# Shaping a Minibinder Against a Bacterial FMN-Binding Protein

Nonpolar and charged groups lie close together at this site on a bacterial FMN-binding protein. A binder must cover the former while leaving the latter either a polar partner or access to water. Every structure and every effect on binding described here comes from a structure prediction model and its assessment of the interface, not from measurement.

Target sequence: MASARHLWVPIAAACAPAPAHATQYLTVEQASRLLFPDAETFVAAPIGAQRAWAAMRGGVALGHVLVDEVIGKHELITYAVGIRADGSIRGVEILDYRETRGGEVRDPRWRAQFVGKKNGDPLRLEDDIQNISGATLSCRHVTEGVKRLLALHASSTGKR

Starting binder sequence: QSEAELERRMRRLKRAYRRLRAAIARADLGDNAEYRRAFREFYELFRREAPYFSDAELEELLA

The predicted pose of the binder on its target:
Amino acid sequence: MASARHLWVPIAAACAPAPAHATQYLTVEQASRLLFPDAETFVAAPIGAQRAWAAMRGGVALGHVLVDEVIGKHELITYAVGIRADGSIRGVEILDYRETRGGEVRDPRWRAQFVGKKNGDPLRLEDDIQNISGATLSCRHVTEGVKRLLALHASSTGKR
Amino acid sequence: QSEAELERRMRRLKRAYRRLRAAIARADLGDNAEYRRAFREFYELFRREAPYFSDAELEELLA
């Protein structure tokens, strides 16, 4: 796409093999492009110590990308949350998953459950987010992280 | 590593994880400094200590 020339690198995740090993699946740039494919640029917009970028098109913010880490079972899970300007989740992408078990959080069907969630929603396993049997720790910790990032984002926009 | 030493190290991990869980529950949603501190403290300890424990012990810790 002509508008994508503002991005520094193409999305490497499209070339990644199946998740046979614990490694990085997406860079921040690649996750950002997946979360906001219509963005022309991503501009640093940290919320305190939280890494965040505004997804921009035509001088208007489409939303924000927030990147954080949680503990899976033995290692960190690095993930990104896209939050639309209206405060709803655009999507969740897994950037780095170093474990060989519990990788089911990379399943796009499981992650799709977050789409449309807003600050104030329960965001809790066995409530509004279904668990994956055998991956409970990873599912719980990712869900809690997403909930925290939504709340952080809502707080930053409400401080006007 | 003696059994007693591993028990002390697991207790230290459990305390740090409890502090992290409490920070998550108490976090001012507009100020995550307590959470970030507790996460760093737990993760740095966890990274050093996890190799000494079984999968089952780590799962119990994080449950």

The 63-residue binder has three helices. The first faces a target helix bearing Arg140, His141 and Glu144, the second crosses the target's Val70, Ile71 and Leu76, and the third meets the target's Lys73 and His74. All replacements are in the binder, and each variant is built from and compared with the incumbent, the best design so far.

## The central helix and its flanks

The variant p.Tyr35Arg + p.Phe39Tyr ranks far lower than the starting design. In helix 2, Tyr35 originally lies against target Arg148, while Phe39 covers target Val70, Ile71 and Leu76. The variant cannot be placed reliably, so its contacts are unknown, but it may bring like charges together and push a hydroxyl onto a nonpolar surface.

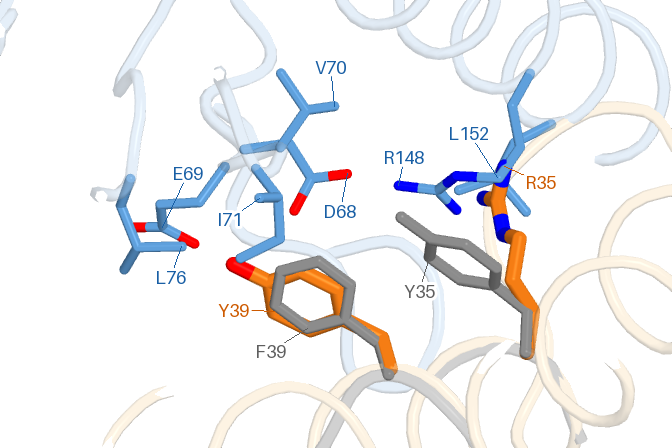
The replacements p.Tyr35Arg + p.Phe39Tyr are laid onto the incumbent's pose near target Val70, Leu76 and Arg148, with old side chains gray, new ones orange and target residues blue. Throughout, dashed lines are the polar contacts of just the one model drawn; only those that persist from model to model count as bonds in the text.

With p.Phe46Glu + p.Leu58Asp, binding is predicted to be severely impaired. The incumbent's Phe46 touches target Ile71 and His74, and Leu58, in helix 3, meets the same histidine. No dependable complex emerges, plausibly because carboxylates are costly to remove from water.

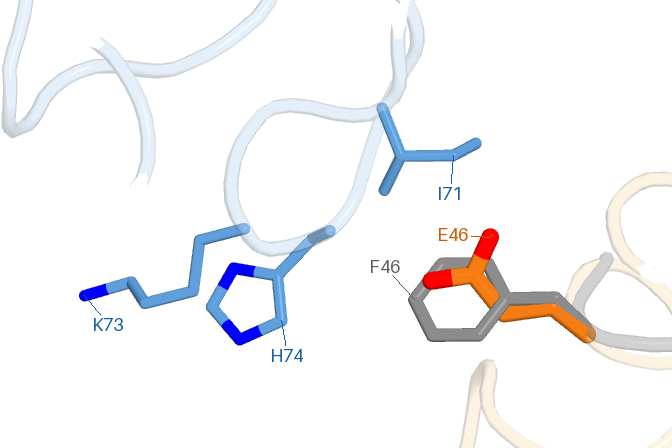
Overlaid on the incumbent's pose, p.Phe46Glu appears beside target Ile71, Lys73 and His74.

The pair p.Gly30Trp + p.Phe42Met is inferior by the score. The backbone of the binder's loop residue Gly30 hydrogen-bonds to target Ser155, and Phe42, in helix 2, rests on target Ile71. The new arrangement is uncertain: an indole may crowd the loop, or flexible methionine may cover the isoleucine less well.

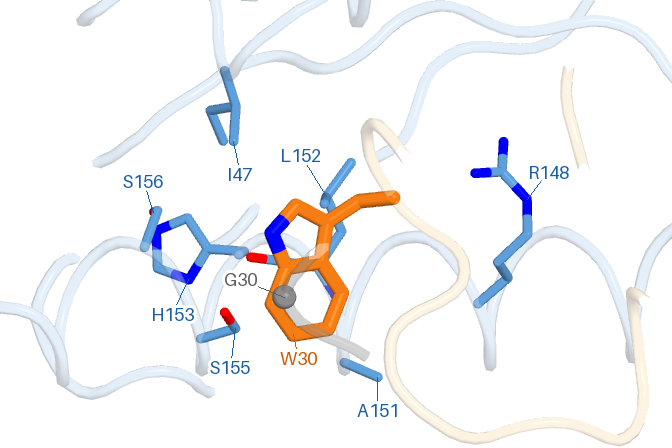
Target Ala151, Leu152 and Ser155 are drawn with p.Gly30Trp, laid onto the incumbent's pose.

In helix 3, p.Glu59Pro + p.Leu62Tyr ranks much lower. Glu59 ordinarily forms a salt bridge with target Lys73, and Leu62 lies against target Lys73, Leu137 and His141. The model finds no convincing placement. Proline removes the charge and may distort the helix, while tyrosine may be too bulky.

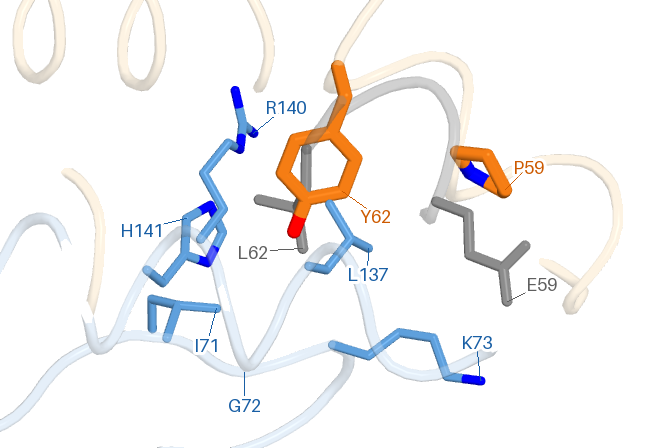
The pair p.Glu59Pro + p.Leu62Tyr is superimposed on the incumbent's pose near target Lys73, Leu137 and His141.

Combining p.Leu29Phe + p.Phe39Ile is predicted to impair binding greatly. The binder's loop residue Leu29 touches target Ala151, and Phe39 covers the nonpolar patch. The new contacts cannot be assigned, although isoleucine, branched next to the backbone, may suit the helix and the patch poorly.

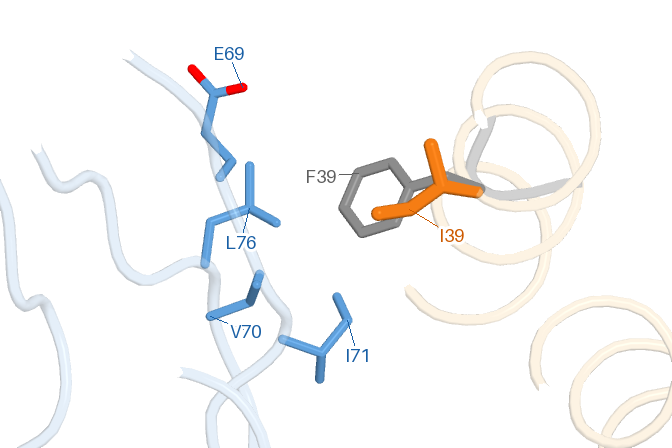
On the incumbent's pose, p.Phe39Ile is shown with target Val70, Ile71 and Leu76.

The variant p.Tyr35Lys + p.Phe42Tyr is far inferior by the score. It alters the rings that meet target Arg148 and Ile71, and yields no trustworthy geometry. Like arginine earlier, lysine at position 35 may repel target Arg148, though the added hydroxyl at position 42 could also contribute.

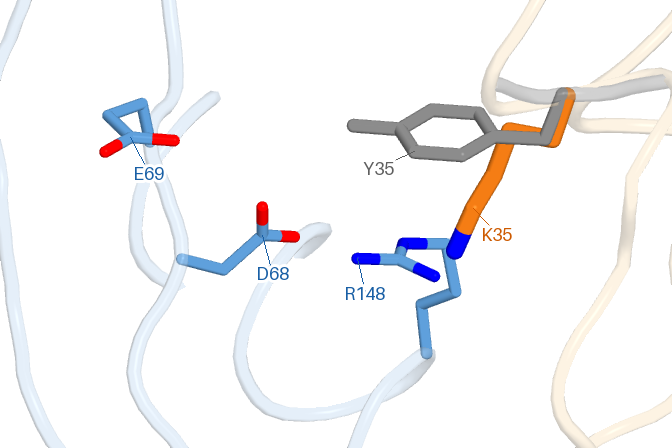
An overlay on the incumbent's pose shows p.Tyr35Lys with target Asp68, Glu69 and Arg148.

The variant p.Leu29Arg + p.Phe39Leu ranks higher and becomes the incumbent. Arg29 gives up target Ala151 and finds no lasting partner. Leu39 keeps target Val70 and Leu76 but trades Ile71 for Glu69. The binder's Asn32 and Tyr35 gain hydrogen bonds to the target backbone at Ile47 and Glu69, respectively, while Phe42 leaves target Ile71 and Asp55 loses its hydrogen bond to target His74. The smaller leucine may let helix 2 settle differently, but neither replacement is tested alone.

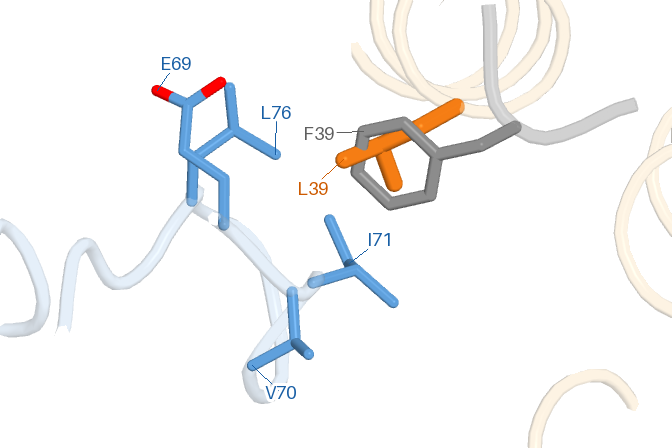
The replacement p.Phe39Leu is shown with target Glu69, Val70, Ile71 and Leu76.

## The target's loops and the polar rim

For p.Tyr43Lys + p.Leu58Asn, the prediction is greatly impaired binding. Tyr43, in helix 2, covers target Ile71 and Leu76 and hydrogen-bonds to target Glu75, whereas Leu58 only grazes target His74. The variant has no reliable bound structure. Losing the tyrosine's combined packing and polar contact seems the likelier cause.

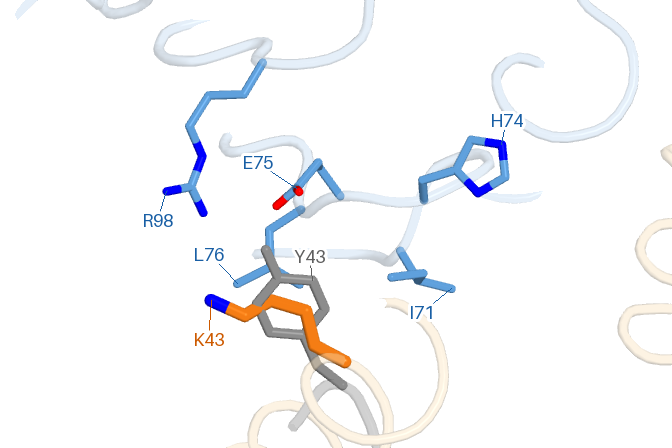
Target Ile71, Glu75 and Leu76 appear beside p.Tyr43Lys.

The combination p.Asn32Asp + p.Leu39Asn ranks far lower. Asn32, early in helix 2, bonds to the backbone of target Ile47, and Leu39 covers target Val70 and Leu76. Their successors' contacts are unresolved, but an aspartate side chain cannot donate a hydrogen bond, and asparagine probably matches the nonpolar patch poorly.

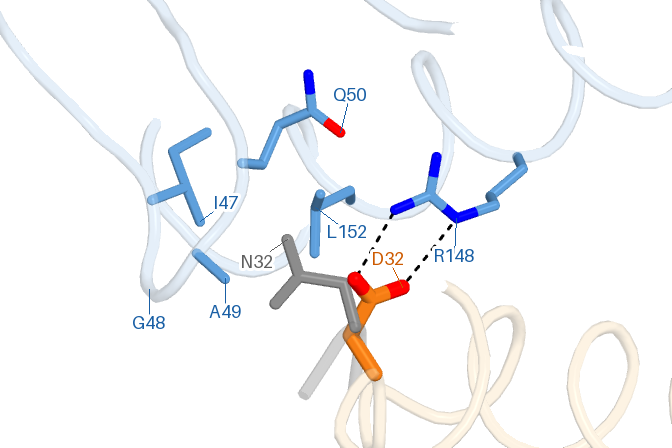
The replacement p.Asn32Asp is drawn with target Ile47, Ala49, Gln50 and Leu152.

The pair p.Ala27Ser + p.Leu58Ile is superior by the score, and both replacements are carried forward. Ser27, in helix 1, lies against target Arg148 as alanine did, and Ile58 remains peripheral, brushing target Lys73 as well as His74. Elsewhere, Tyr17 bonds to target His141, Asn32 shifts its hydrogen bond from target Ile47 to Gln50, and Phe42 regains target Ile71. The local contacts do not explain the gain, which may reflect a small overall adjustment.

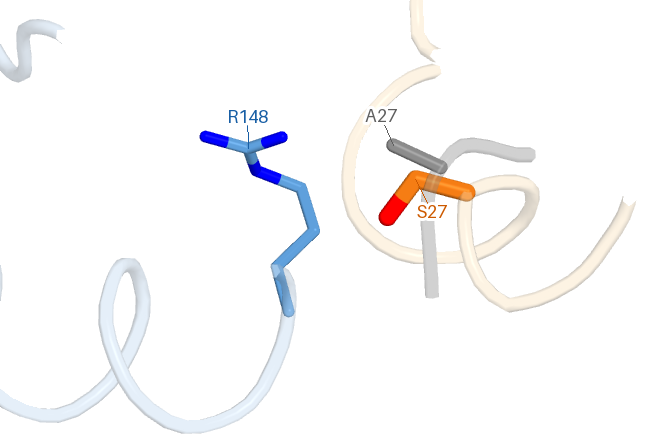
Target Arg148 is shown beside p.Ala27Ser.

Introducing p.Arg36Gln + p.Leu62Gln is predicted to improve binding, giving a new incumbent. Arg36, in helix 2, forms a salt bridge with target Asp68 but also sits near target Arg51; Gln36 instead hydrogen-bonds to the backbone of target Ala49. Gln62 preserves leucine's contact with target Leu137 and its backbone bond to target Arg140, and adds a hydrogen bond to the backbone of target Lys73. Relief of repulsion, the new bonds or both may account for the gain.

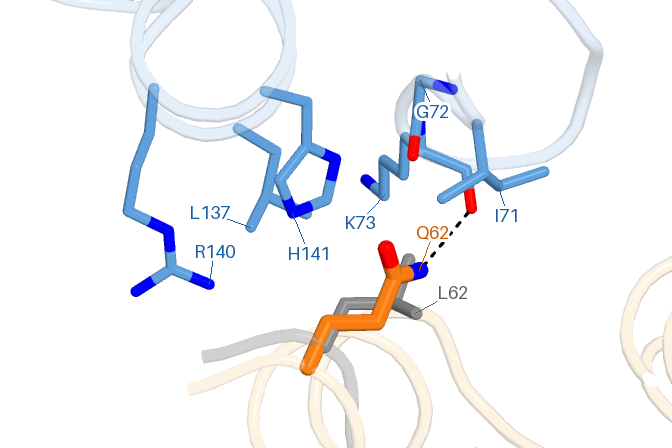
The replacement p.Leu62Gln appears with target Lys73, Leu137 and Arg140.

The variant p.Arg21Gln + p.Asn32Val ranks lower. In helix 1, Arg21's salt bridge with target Glu144 disappears, and glutamine forms nothing persistent in its place. Val32 touches target Ala49, Gln50 and Leu152 but cannot reproduce asparagine's hydrogen bonds to target Gln50 and Asp68. Nonpolar contact apparently fails to repay these polar losses.

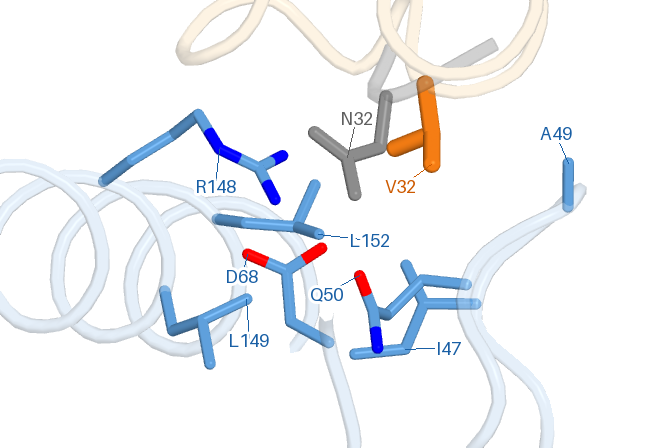
Target Ala49, Gln50, Asp68 and Leu152 are drawn with p.Asn32Val.

## The nonpolar patch and its charged borders

With p.Ile24Thr + p.Phe42Tyr, the design is inferior by the score. Ile24, in helix 1, skims target Glu144 and Arg148, whereas Thr24 rests against the glutamate. Tyr42 still meets target Ile71, but Phe46 loses target Ile71 and Lys73, and Tyr35 loses its hydrogen bond to target Arg148. The cost may lie in these disturbed neighbors, and in Arg21 moving near the like charge of target Arg140.

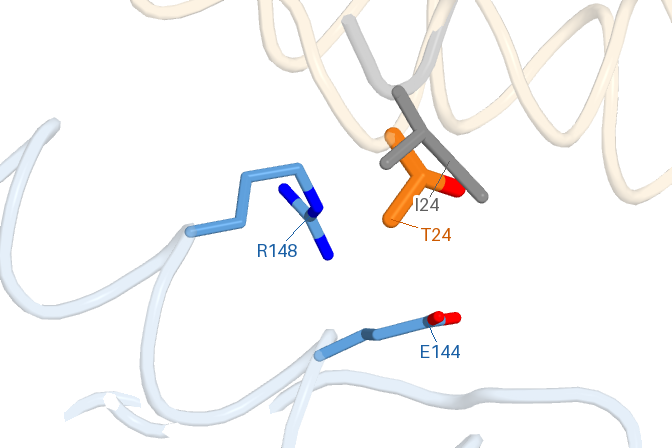
The replacement p.Ile24Thr is shown beside target Glu144 and Arg148.

The pair p.Asp31Met + p.Leu39Ile ranks much lower. The binder's loop residue Asp31 has only glancing contact with target Leu152, while Leu39 sits on target Glu69, Val70 and Leu76. No credible placement results. Isoleucine at position 39 again accompanies a large drop, suggesting that shape matters there, though methionine's share is unknown.

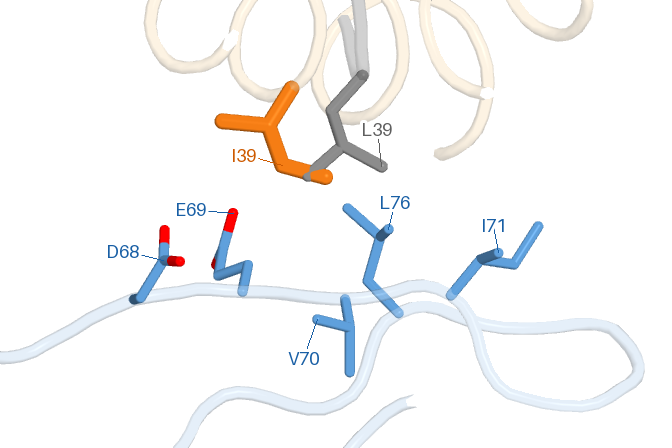
Target Glu69, Val70 and Leu76 accompany p.Leu39Ile.

Together, p.Arg21Val + p.Gly30Leu are predicted to impair binding severely. Valine cannot maintain the salt bridge to target Glu144, and leucine adds bulk where glycine just reaches target Leu152 and Ser155. The bound geometry is uncertain, but as with tryptophan earlier, the loop may need glycine's small size or flexibility.

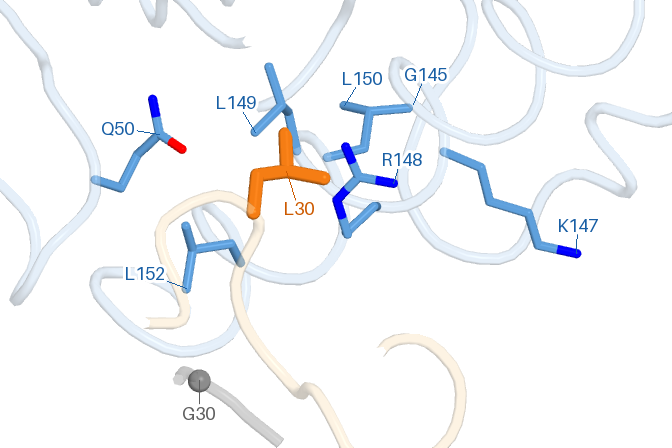
Laid onto the incumbent's pose, p.Gly30Leu appears with target Arg148, Leu149 and Leu152.

The variant p.Tyr35Trp + p.Phe42Tyr is far inferior by the score. Trp35 still lies against target Arg148, but exchanges tyrosine's hydrogen bonds to that residue and the target's Glu69 backbone for a bond to target Asp68. Tyr42 keeps target Ile71. Nearby, Asn32 loses target Asp68, Gln36 switches from target Ala49 to Gln50, and Leu39 leaves target Val70. Since the drop is smaller when Tyr42 accompanies Thr24, the larger ring at position 35 probably adds its own cost.

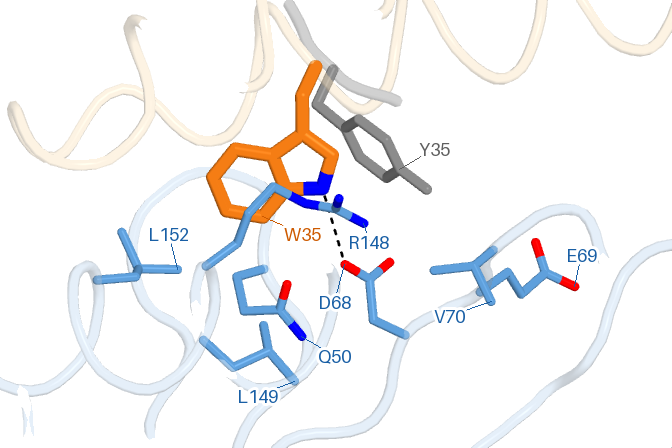
The replacement p.Tyr35Trp is drawn with target Asp68, Glu69 and Arg148.

The combination p.Gln36Thr + p.Glu59Asp ranks lower. Thr36 loses the bond to the backbone of target Ala49 and finds no stable substitute. Asp59 retains the salt bridge with target Lys73 but no longer packs along it, and Asn32 loses its bond to target Asp68. Both new side chains are shorter, so reach may be what is missing.

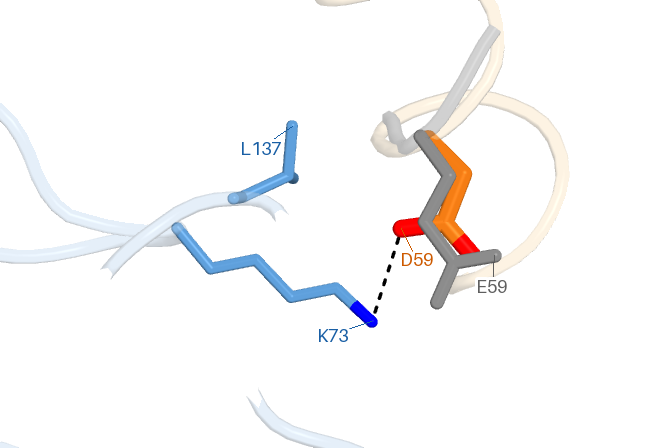
Target Lys73 and Leu137 are shown with p.Glu59Asp.

## The interface as a whole

The best design carries p.Ala27Ser + p.Leu29Arg + p.Arg36Gln + p.Phe39Leu + p.Leu58Ile + p.Leu62Gln. It ranks far higher than the start, and its interface is predicted with confidence.

Final binder sequence: QSEAELERRMRRLKRAYRRLRAAIARSDRGDNAEYQRALREFYELFRREAPYFSDAEIEELQA

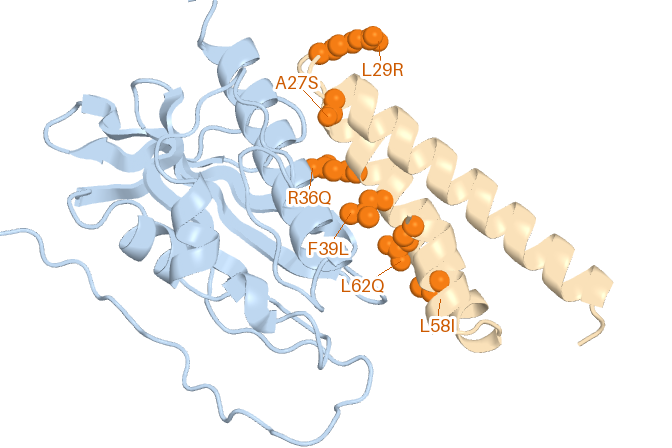
The whole final complex shows the target in pale blue, the binder in pale orange and the side chains that differ from the start as orange spheres.

The predictions favor a binder whose central helix covers target Val70, Ile71 and Leu76 with leucine at position 39, phenylalanines at 42 and 46, and a tyrosine at 43 that also bonds to target Glu75. Around this core they favor neutral hydrogen-bonding groups: Tyr35 for target Arg148 and the Glu69 backbone, Asn32 for target Gln50 and Asp68, and glutamines at 36 and 62 for the target backbone at Ala49 and Lys73. Charges fit where they have opposite partners, with Arg21 facing target Glu144, and Asp55 and Glu59 facing target Lys73.

Because the replacements come in pairs, advice on single binder positions remains an inference. The predictions argue against positive charge or extra bulk at 35, polar or β-branched residues at 39, tyrosine or methionine at 42, and charges in place of the rings at 43 and 46. They also disfavor bulky substitutes for Gly30, proline in helix 3, and side chains too short to preserve the contacts at the rim.